# Fitting an antibody to an immunoglobulin-like domain from Legionella

This site asks a binder to handle several kinds of chemistry at once. A phenylalanine and a glutamine sit side by side on a loop, one needing nonpolar cover and the other hydrogen-bond partners. Elsewhere on the surface, lysines, an arginine and a glutamate are costly to pull out of water unless they get something in return.

The target is a Legionella protein with a bacterial immunoglobulin-like domain, and the binder is an antibody Fv. Every structure here is computed, and every change in binding is a model's judgment of the interface, not a measurement.

Target sequence: MKKRIPGIFGFGLILLSALGNAGTQPKFSIINTVRPPALIAPGDIVGAQYLVTNNTLITRELTLVPLTGVQQITAGPNACQNPFVLAHGQSCFLNLVFNSNFANGVHNGPEICKTVAGGGNVPSQFLCSQPSRTDLLNITVQ

Starting antibody: VH: EVQLLESGGGLVQPGGSLRLSCAASGFTFSDYYMNWVRQAPGKGLEWVSSIYRGEGSTYYADSVKGRFTISRDNSKNTLYLQMNSLRAEDTAVYYCAGPRGEQGFSVWGQGTTVTVSS VL: DIQMTQSPSSLSASVGDRVTITCRSSQRIDDDLNWYQQKPGKAPKLLIFVASDLFSGVPSRFRGSGSETDFTLTISGLQPEDSATYYCQQADSLPLTFGGGTKVEIK

Predicted structure:
């Protein structure tokens, strides 16, 4: 059963089946498990947490794409390291801190990519995922 | 429609400099990783440099490191390649290119030709 | 650096033929391999990414397969418009590297 075909025809008619409504699964699921406040005061520091899952069929080394004001925390139970390795179907918790002393807000990400071998924590530009629109980081400093 | 259009190629002497530009249209330029890829006459493709979205980290092939500088101006939807200390082996068609999402280089410009010759 | 070795360097085939192009990497690269088509005087076009995923709008006669070090692009039912040079490209490591190309000509 071919679950990953729906995206082949991006310019025209989309064939929909009852079983295929959701389309393709993201390569890496990034699901918000601790949501930060949407509105914070200058100087505030707030946390966010995501569950990251490798949906690809092979083990991947992954890293967080840098985002101004956002710092990854690698301590904690089942915390994603940097970089971090996930087998097919494995998960870890991406623990993030937004520090409003370094940015006036954040309105995208987090983005997780496969690493480029030999580059350390260098994200590949080719195999990346972000959360769903409603789970993107969305913090305004007022 | 999505378009990338390179310019700034030309004839230059060894040791000279050129700046290439790549104008982007039909998509949100700031959301995309951008790259330069070159092709010497009758030869294959060679990756030259990348610039990432977000903080805009830059990466270079060893053959150009220290001589070439990739940059972008997201307010002008333009990618740049500053090429200094040019050598004959830099002679090529230069393409700007980038992935869109999890795909390979799915968007390419038409190319601009750089000829380094005395 | 990861070297990408394509074979053959050129081939000639008839419309309707099945054509196979191979690409071998000098190191294991999982499935991080892309295939491009380039016609004379034109920029490359993406055909296949992640070894086997067909890019949007690419005809189903193109198929990619393989993993780790050995990869294959297959064209089943070669058409006149498939006359081009084909490149593989690894996306596992910096520097990003391309194969030497395979020129496909129609008899």
């Amino acid at each position: 059963m071919k679950k990953r075909i729906p995206g082949i025809f991006g310019f025209g008619l989309i064939l929909l089946s009852a079983l295929g409504n959701a389309g393709t699964q993201p390569k890496f699921s990034i699901i918000n498990t601790v949501r930060p406040p949407a509105l914070i005061a200058p100087g505030d520091i707030v946390g966010a947490q995501y569950l990251v899952t490798n949906n690809t069929l092979i083990t991947r080394e992954l890293t967080l794409v840098p985002l101004t004001g956002v710092q990854q925390i690698t301590a904690g139970p089942n915390a994603c390291q940097n970089p971090f390795v996930l087998a097919h179907g494995q998960s870890c918790f991406l623990n993030l801190v937004f520090n409003s002393n370094f940015a006036n807000g954040v309105h995208n990400g987090p983005e997780i990519c496969k690493t480029v071998a030999g580059g350390g924590n260098v994200p590949s530009q080719f195999l990346c995922s972000q959360p769903s629109r409603t789970d993107l980081l969305n913090i305004t400093v007022q | 429609e999505v378009q990338l259009l390179e310019s700034g190629g030309g004839l230059v002497q060894p040791g000279g400099s050129l700046r290439l530009s790549c104008a982007a249209s039909g998509f949100t330029f700031s959301d995309y990783y951008m790259n330069w890829v070159r092709q010497a006459p009758g030869k294959g493709l060679e990756w030259v440099s990348s610039i990432y979205r977000g903080e805009g980290s830059t990466y270079y092939a060893d053959s150009v490191k220290g001589r070439f500088t990739i940059s972008r101006d997201n307010s002008k939807n333009t990618l740049y390649l500053q090429m200094n200390s040019l050598r004959a082996e830099d002679t090529a068609v230069y393409y700007c290119a980038g992935p869109r999402g999890e795909q390979g280089f799915s968007v390419w410009g038409q190319g601009t030709t750089v000829t380094v010759s005395s | 650096d990861i070297q990408m070795t394509q074979s053959p360097s050129s081939l000639s085939a008839s419309v309707g033929d099945r054509v196979t192009i191979t690409c071998r990497s000098s190191q294991r690269i999982d499935d991080d391999l892309n295939w491009y088509q380039q016609k004379p005087g034109k920029a490359p076009k993406l055909l296949i990414f992640v070894a086997s995923d067909l890019f949007s709008g690419v005809p189903s006669r193109f198929r990619g397969s393989g993993s780790e070090t050995d990869f294959t692009l297959t064209i089943s039912g070669l058409q006149p418009e498939d006359s081009a040079t084909y490149y593989c490209q690894q996306a596992d490591s910096l520097p990003l590297t391309f194969g030497g190309g395979t020129k496909v000509e129609i008899k």

Antibody residues carry H: or L: for the heavy or light chain, numbered sequentially along each, while target residues have no prefix. Each design is made from and compared with the parent, the best design so far.

## E to D at position H:102

Shortening this CDR-H3 acid leaves predicted binding about the same. The glutamate touches K27 and C128 and hydrogen-bonds to S129. Aspartate stays against K27 and meets L127 instead, so the S129 bond looks dispensable. The parent stays.

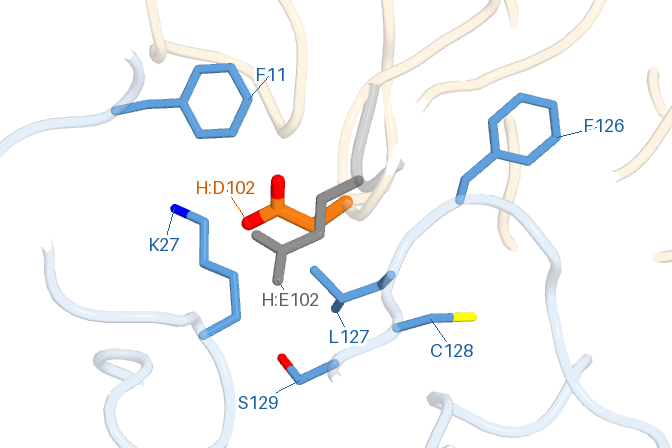
E to D at H:102 near K27, L127, C128 and S129, with the old side chain gray, the new one orange and target residues blue. These views use one predicted model apiece and draw its polar contacts as dashes; a bond that most other predictions lack is treated as absent in the text.

## R to G at position H:53

With glycine here in CDR-H2, the antibody is predicted to bind worse. The arginine's salt bridge to E111 disappears and the pose shifts: H:Y33 lets go of E111, and H:Y52 moves from P123 to V65. The charge pair probably helps position its neighbors, so the parent keeps its arginine.

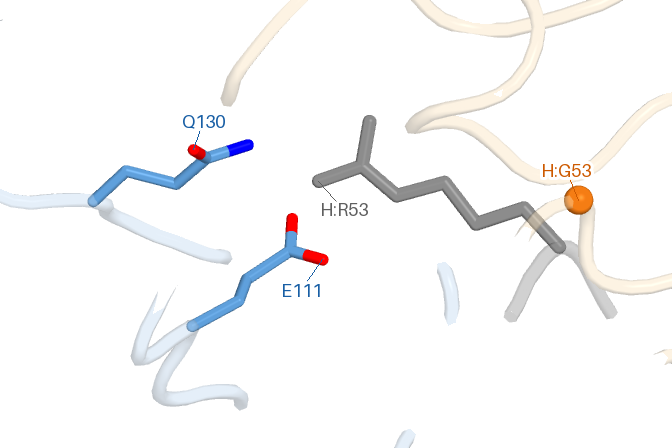
R to G at H:53, with E111 and Q130.

## Y to P at position H:52

Proline at the neighboring position is predicted to bind worse. Tyrosine lies against P123 and hydrogen-bonds to its backbone, whereas proline has no side-chain donor and makes no lasting target contact. The bond from H:Y33 to E111 also goes. The edit is dropped.

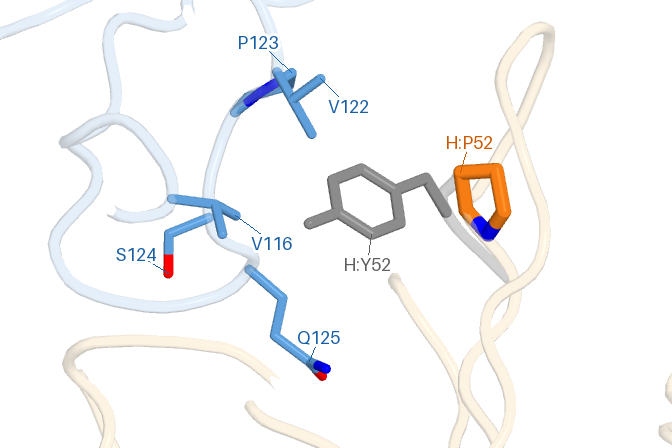
Y to P at H:52, with V122, P123 and Q125.

## Y to D at position H:52

The model expects worse binding with aspartate, and the edit is discarded. This short acid loses hold of P123, the pose shifts, and H:Y33 trades E111 for the P123 backbone. Even the salt bridge from L:D92 to K114 breaks. Polarity evidently cannot replace tyrosine's reach and flat ring.

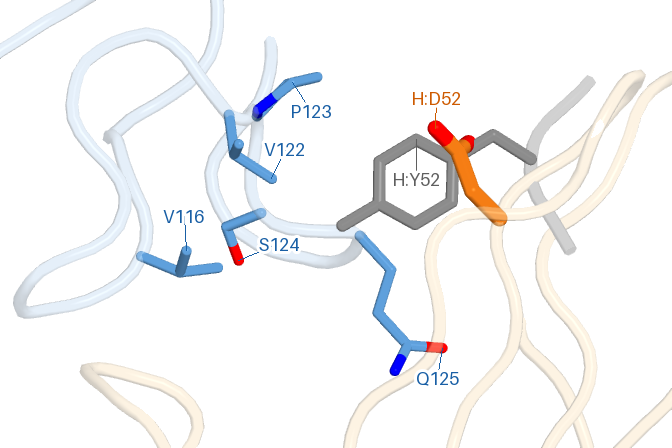
Y to D at H:52, with V122, P123 and Q125.

## Y to Q at position H:33

Putting glutamine in this CDR-H1 position gives worse predicted binding. It touches Q125 as tyrosine does, but misses the hydrogen bond to E111, and H:Y59 loses contact with V122. The tyrosine, which stays, seems to present its donor where a flexible amide does not.

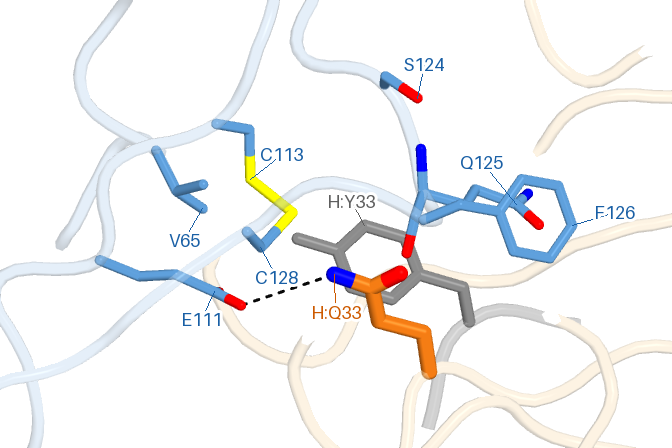
Y to Q at H:33, with E111 and Q125.

## D to Y at position L:92

This CDR-L3 design is predicted to bind better and becomes the parent. Aspartate forms a salt bridge and a backbone hydrogen bond with K114. Tyrosine gives those up, preserves the main-chain bond to A117 and rests against that alanine. With L:D32 already pairing with K114, nonpolar contact may be worth more here than another acid.

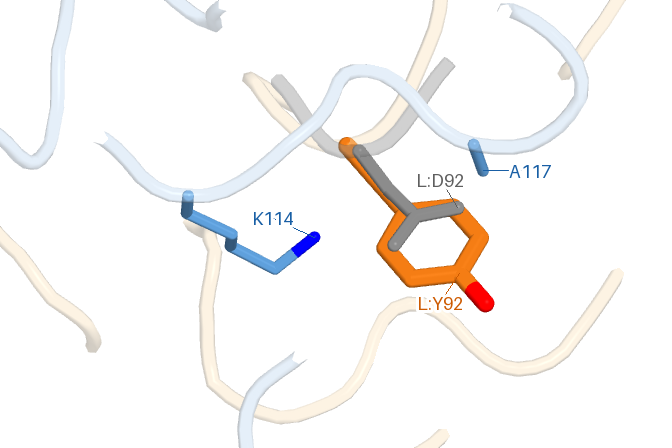
D to Y at L:92, with K114 and A117.

## Y to A at position H:33

Alanine is predicted to bind worse, so tyrosine remains. Like glutamine, it retains contact with Q125 but not the bond to E111. That shared loss suggests that touching Q125 is only part of this position's job.

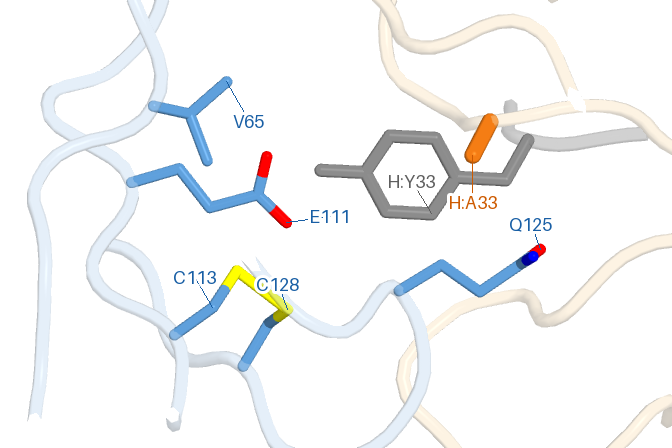
Y to A at H:33, with E111 and Q125.

## D to Q at position L:32 and A to Y at position L:91

Together these edits make no real difference to predicted binding, and neither is kept. At L:32, glutamine still touches K114 but cannot form aspartate's salt bridges to it and R60. At L:91, tyrosine meets F126 as alanine does. Elsewhere, H:Y33 settles against E111 and H:E55 against P66. Gains may offset losses, but the pairing hides each edit's effect.

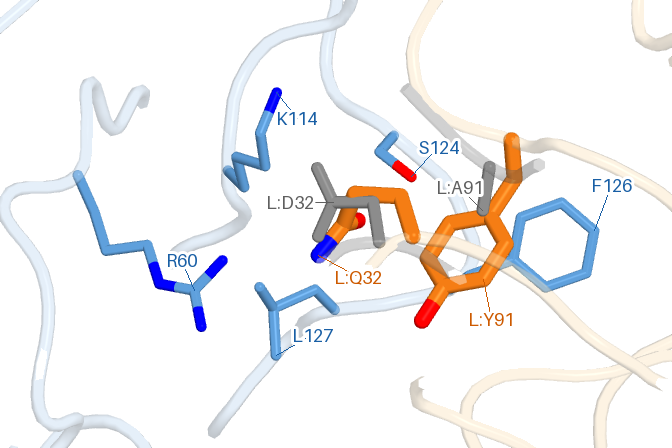
D to Q at L:32 and A to Y at L:91, with R60, K114 and F126.

## D to Y at position L:30 and D to E at position L:31

This CDR-L1 pair is predicted to bind far worse and is set aside. L:30 loses its contact with I58 and L:31 its salt bridge to R60, and neither replacement finds a stable partner. Glutamate preserves the charge, so charge alone does not secure that bridge. Either edit, or their combination, could be responsible.

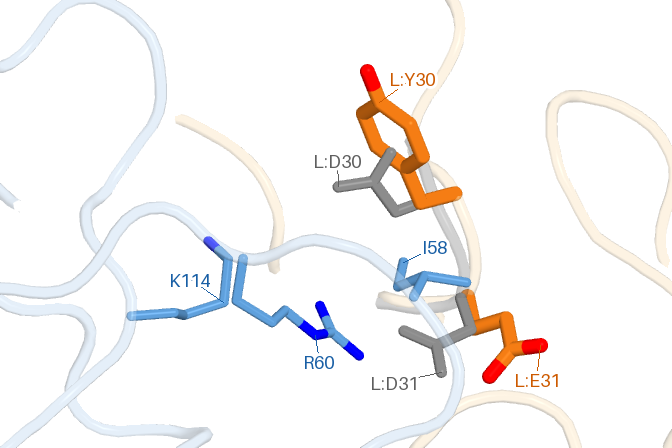
D to Y at L:30 and D to E at L:31, with I58 and R60.

## P to V at position H:99

Valine in CDR-H3 is predicted to bind better, giving a new parent. It touches Q125 and F126 just as proline does, but new contacts appear around it: H:Y33 against E111, H:Y52 against Q125 and H:E55 against P66. Releasing proline's backbone constraint while keeping a compact nonpolar side chain may let the heavy chain sit closer.

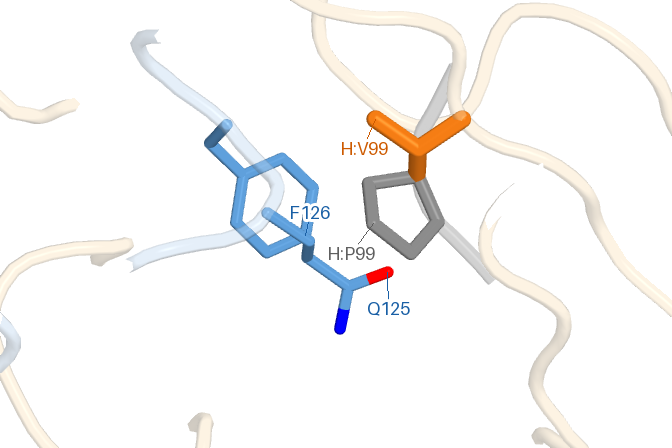
P to V at H:99, with Q125 and F126.

## Y to H at position H:52

Predicted binding is worse with histidine, which is not kept. The smaller ring touches V65, abandoning Q125, P123 and the hydrogen bond to the P123 backbone. H:R53 gains a bond to Q130, while H:G101 loses its main-chain bond to L127. Like proline and aspartate, histidine apparently lacks the reach to hold P123.

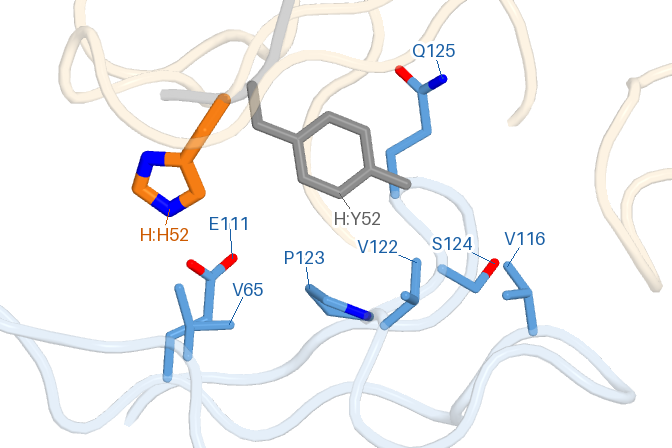
Y to H at H:52, with V65, P123 and Q125.

## D to G at position L:30

Removing this side chain leaves predicted binding essentially unchanged, and the parent stands. The I58 contact vanishes, L:Y92 leaves K114 and L:L94 gains contact with V116. Losing I58 here therefore seems unlikely to explain the earlier large drop on its own.

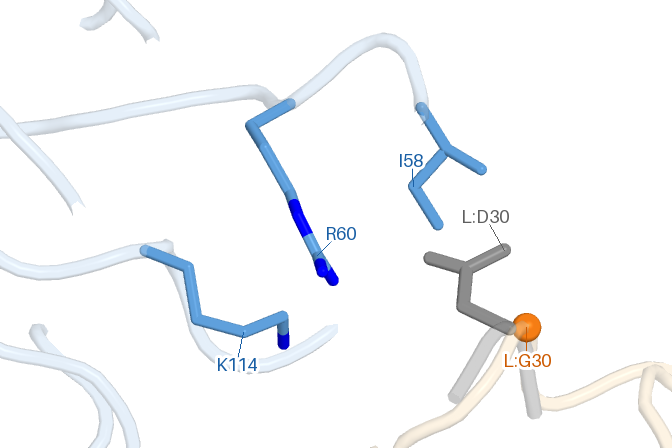
D to G at L:30, with I58, R60 and K114.

## E to D at position H:102 and L to P at position L:96

The combined design is predicted to bind better, and both edits enter the parent. Aspartate gives up the S129 bond and now forms a salt bridge with K27. Proline takes over leucine's contact with F126, which L:Q89 now reaches too. L:L94 gains V116, while H:G101 loses its bond to L127.

Better charge pairing and a closer fit around F126 are both plausible reasons. The aspartate alone made little difference earlier, but in another parent, so neither edit can take sole credit.

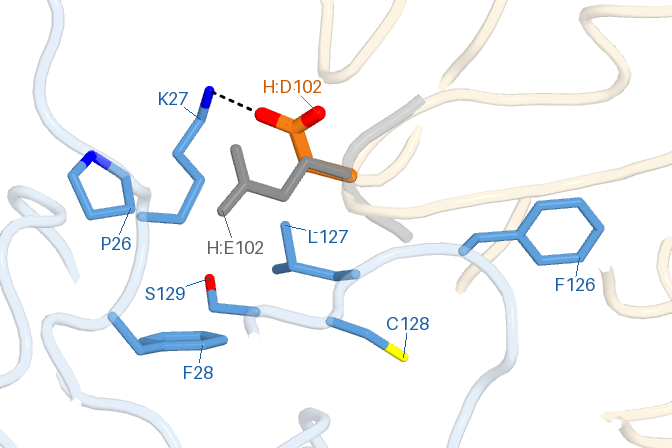
E to D at H:102, with K27, L127 and S129.

## D to Y at position L:31 and L to K at position L:94

The model expects this pair to bind about as well as the parent, which is retained. Tyrosine stays against I58 but forfeits the R60 salt bridge. Lysine maintains leucine's contact with V116, probably through its hydrocarbon stem, and L:Y92 gains a backbone bond to K114. The R60 bridge from L:31 is thus expendable here, leaving the earlier steep fall without a clear explanation in the contacts.

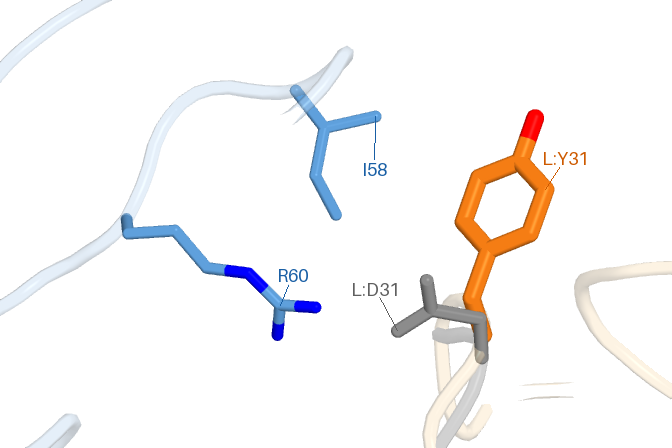
D to Y at L:31, with I58 and R60.

## The best design

The best design carries D to Y at L:92, P to V at H:99, E to D at H:102 and L to P at L:96. It is predicted to bind far better than the starting antibody, with a confidently modelled interface.

Final antibody: VH: EVQLLESGGGLVQPGGSLRLSCAASGFTFSDYYMNWVRQAPGKGLEWVSSIYRGEGSTYYADSVKGRFTISRDNSKNTLYLQMNSLRAEDTAVYYCAGVRGDQGFSVWGQGTTVTVSS VL: DIQMTQSPSSLSASVGDRVTITCRSSQRIDDDLNWYQQKPGKAPKLLIFVASDLFSGVPSRFRGSGSETDFTLTISGLQPEDSATYYCQQAYSLPPTFGGGTKVEIK

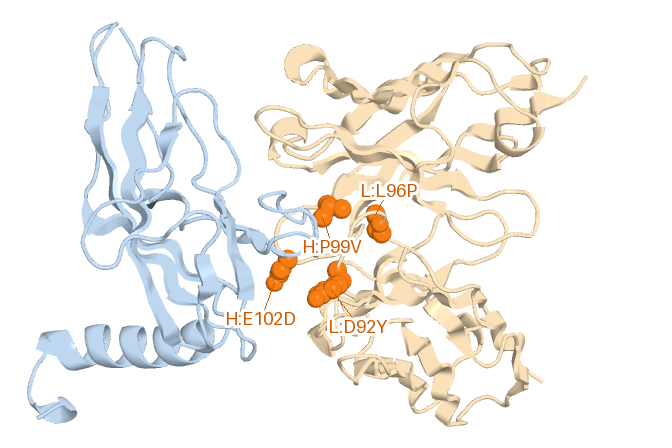
The final complex, with the target pale blue, the antibody pale orange and side chains that differ from the start as orange spheres.

## What this target wants

The predictions favor tyrosine at H:33 and H:52 and arginine at H:53, which between them hold E111 and P123. Every replacement tried there is predicted to bind worse, so avoid shortening these side chains or removing their donors.

At the center, Q125 takes hydrogen bonds from H:N35 and H:S50, both untested, while F126 sits among mostly nonpolar residues, including H:V99, H:F105 and L:P96. The model prefers valine to proline at H:99, and tyrosine to aspartate beside A117 at L:92. It favors proline at L:96 together with aspartate at H:102, facing K27.

The light-chain acids facing R60 and K114 look more negotiable, as some of their salt bridges can go without a predicted net cost. Still, avoid combining tyrosine at L:30 with glutamate at L:31.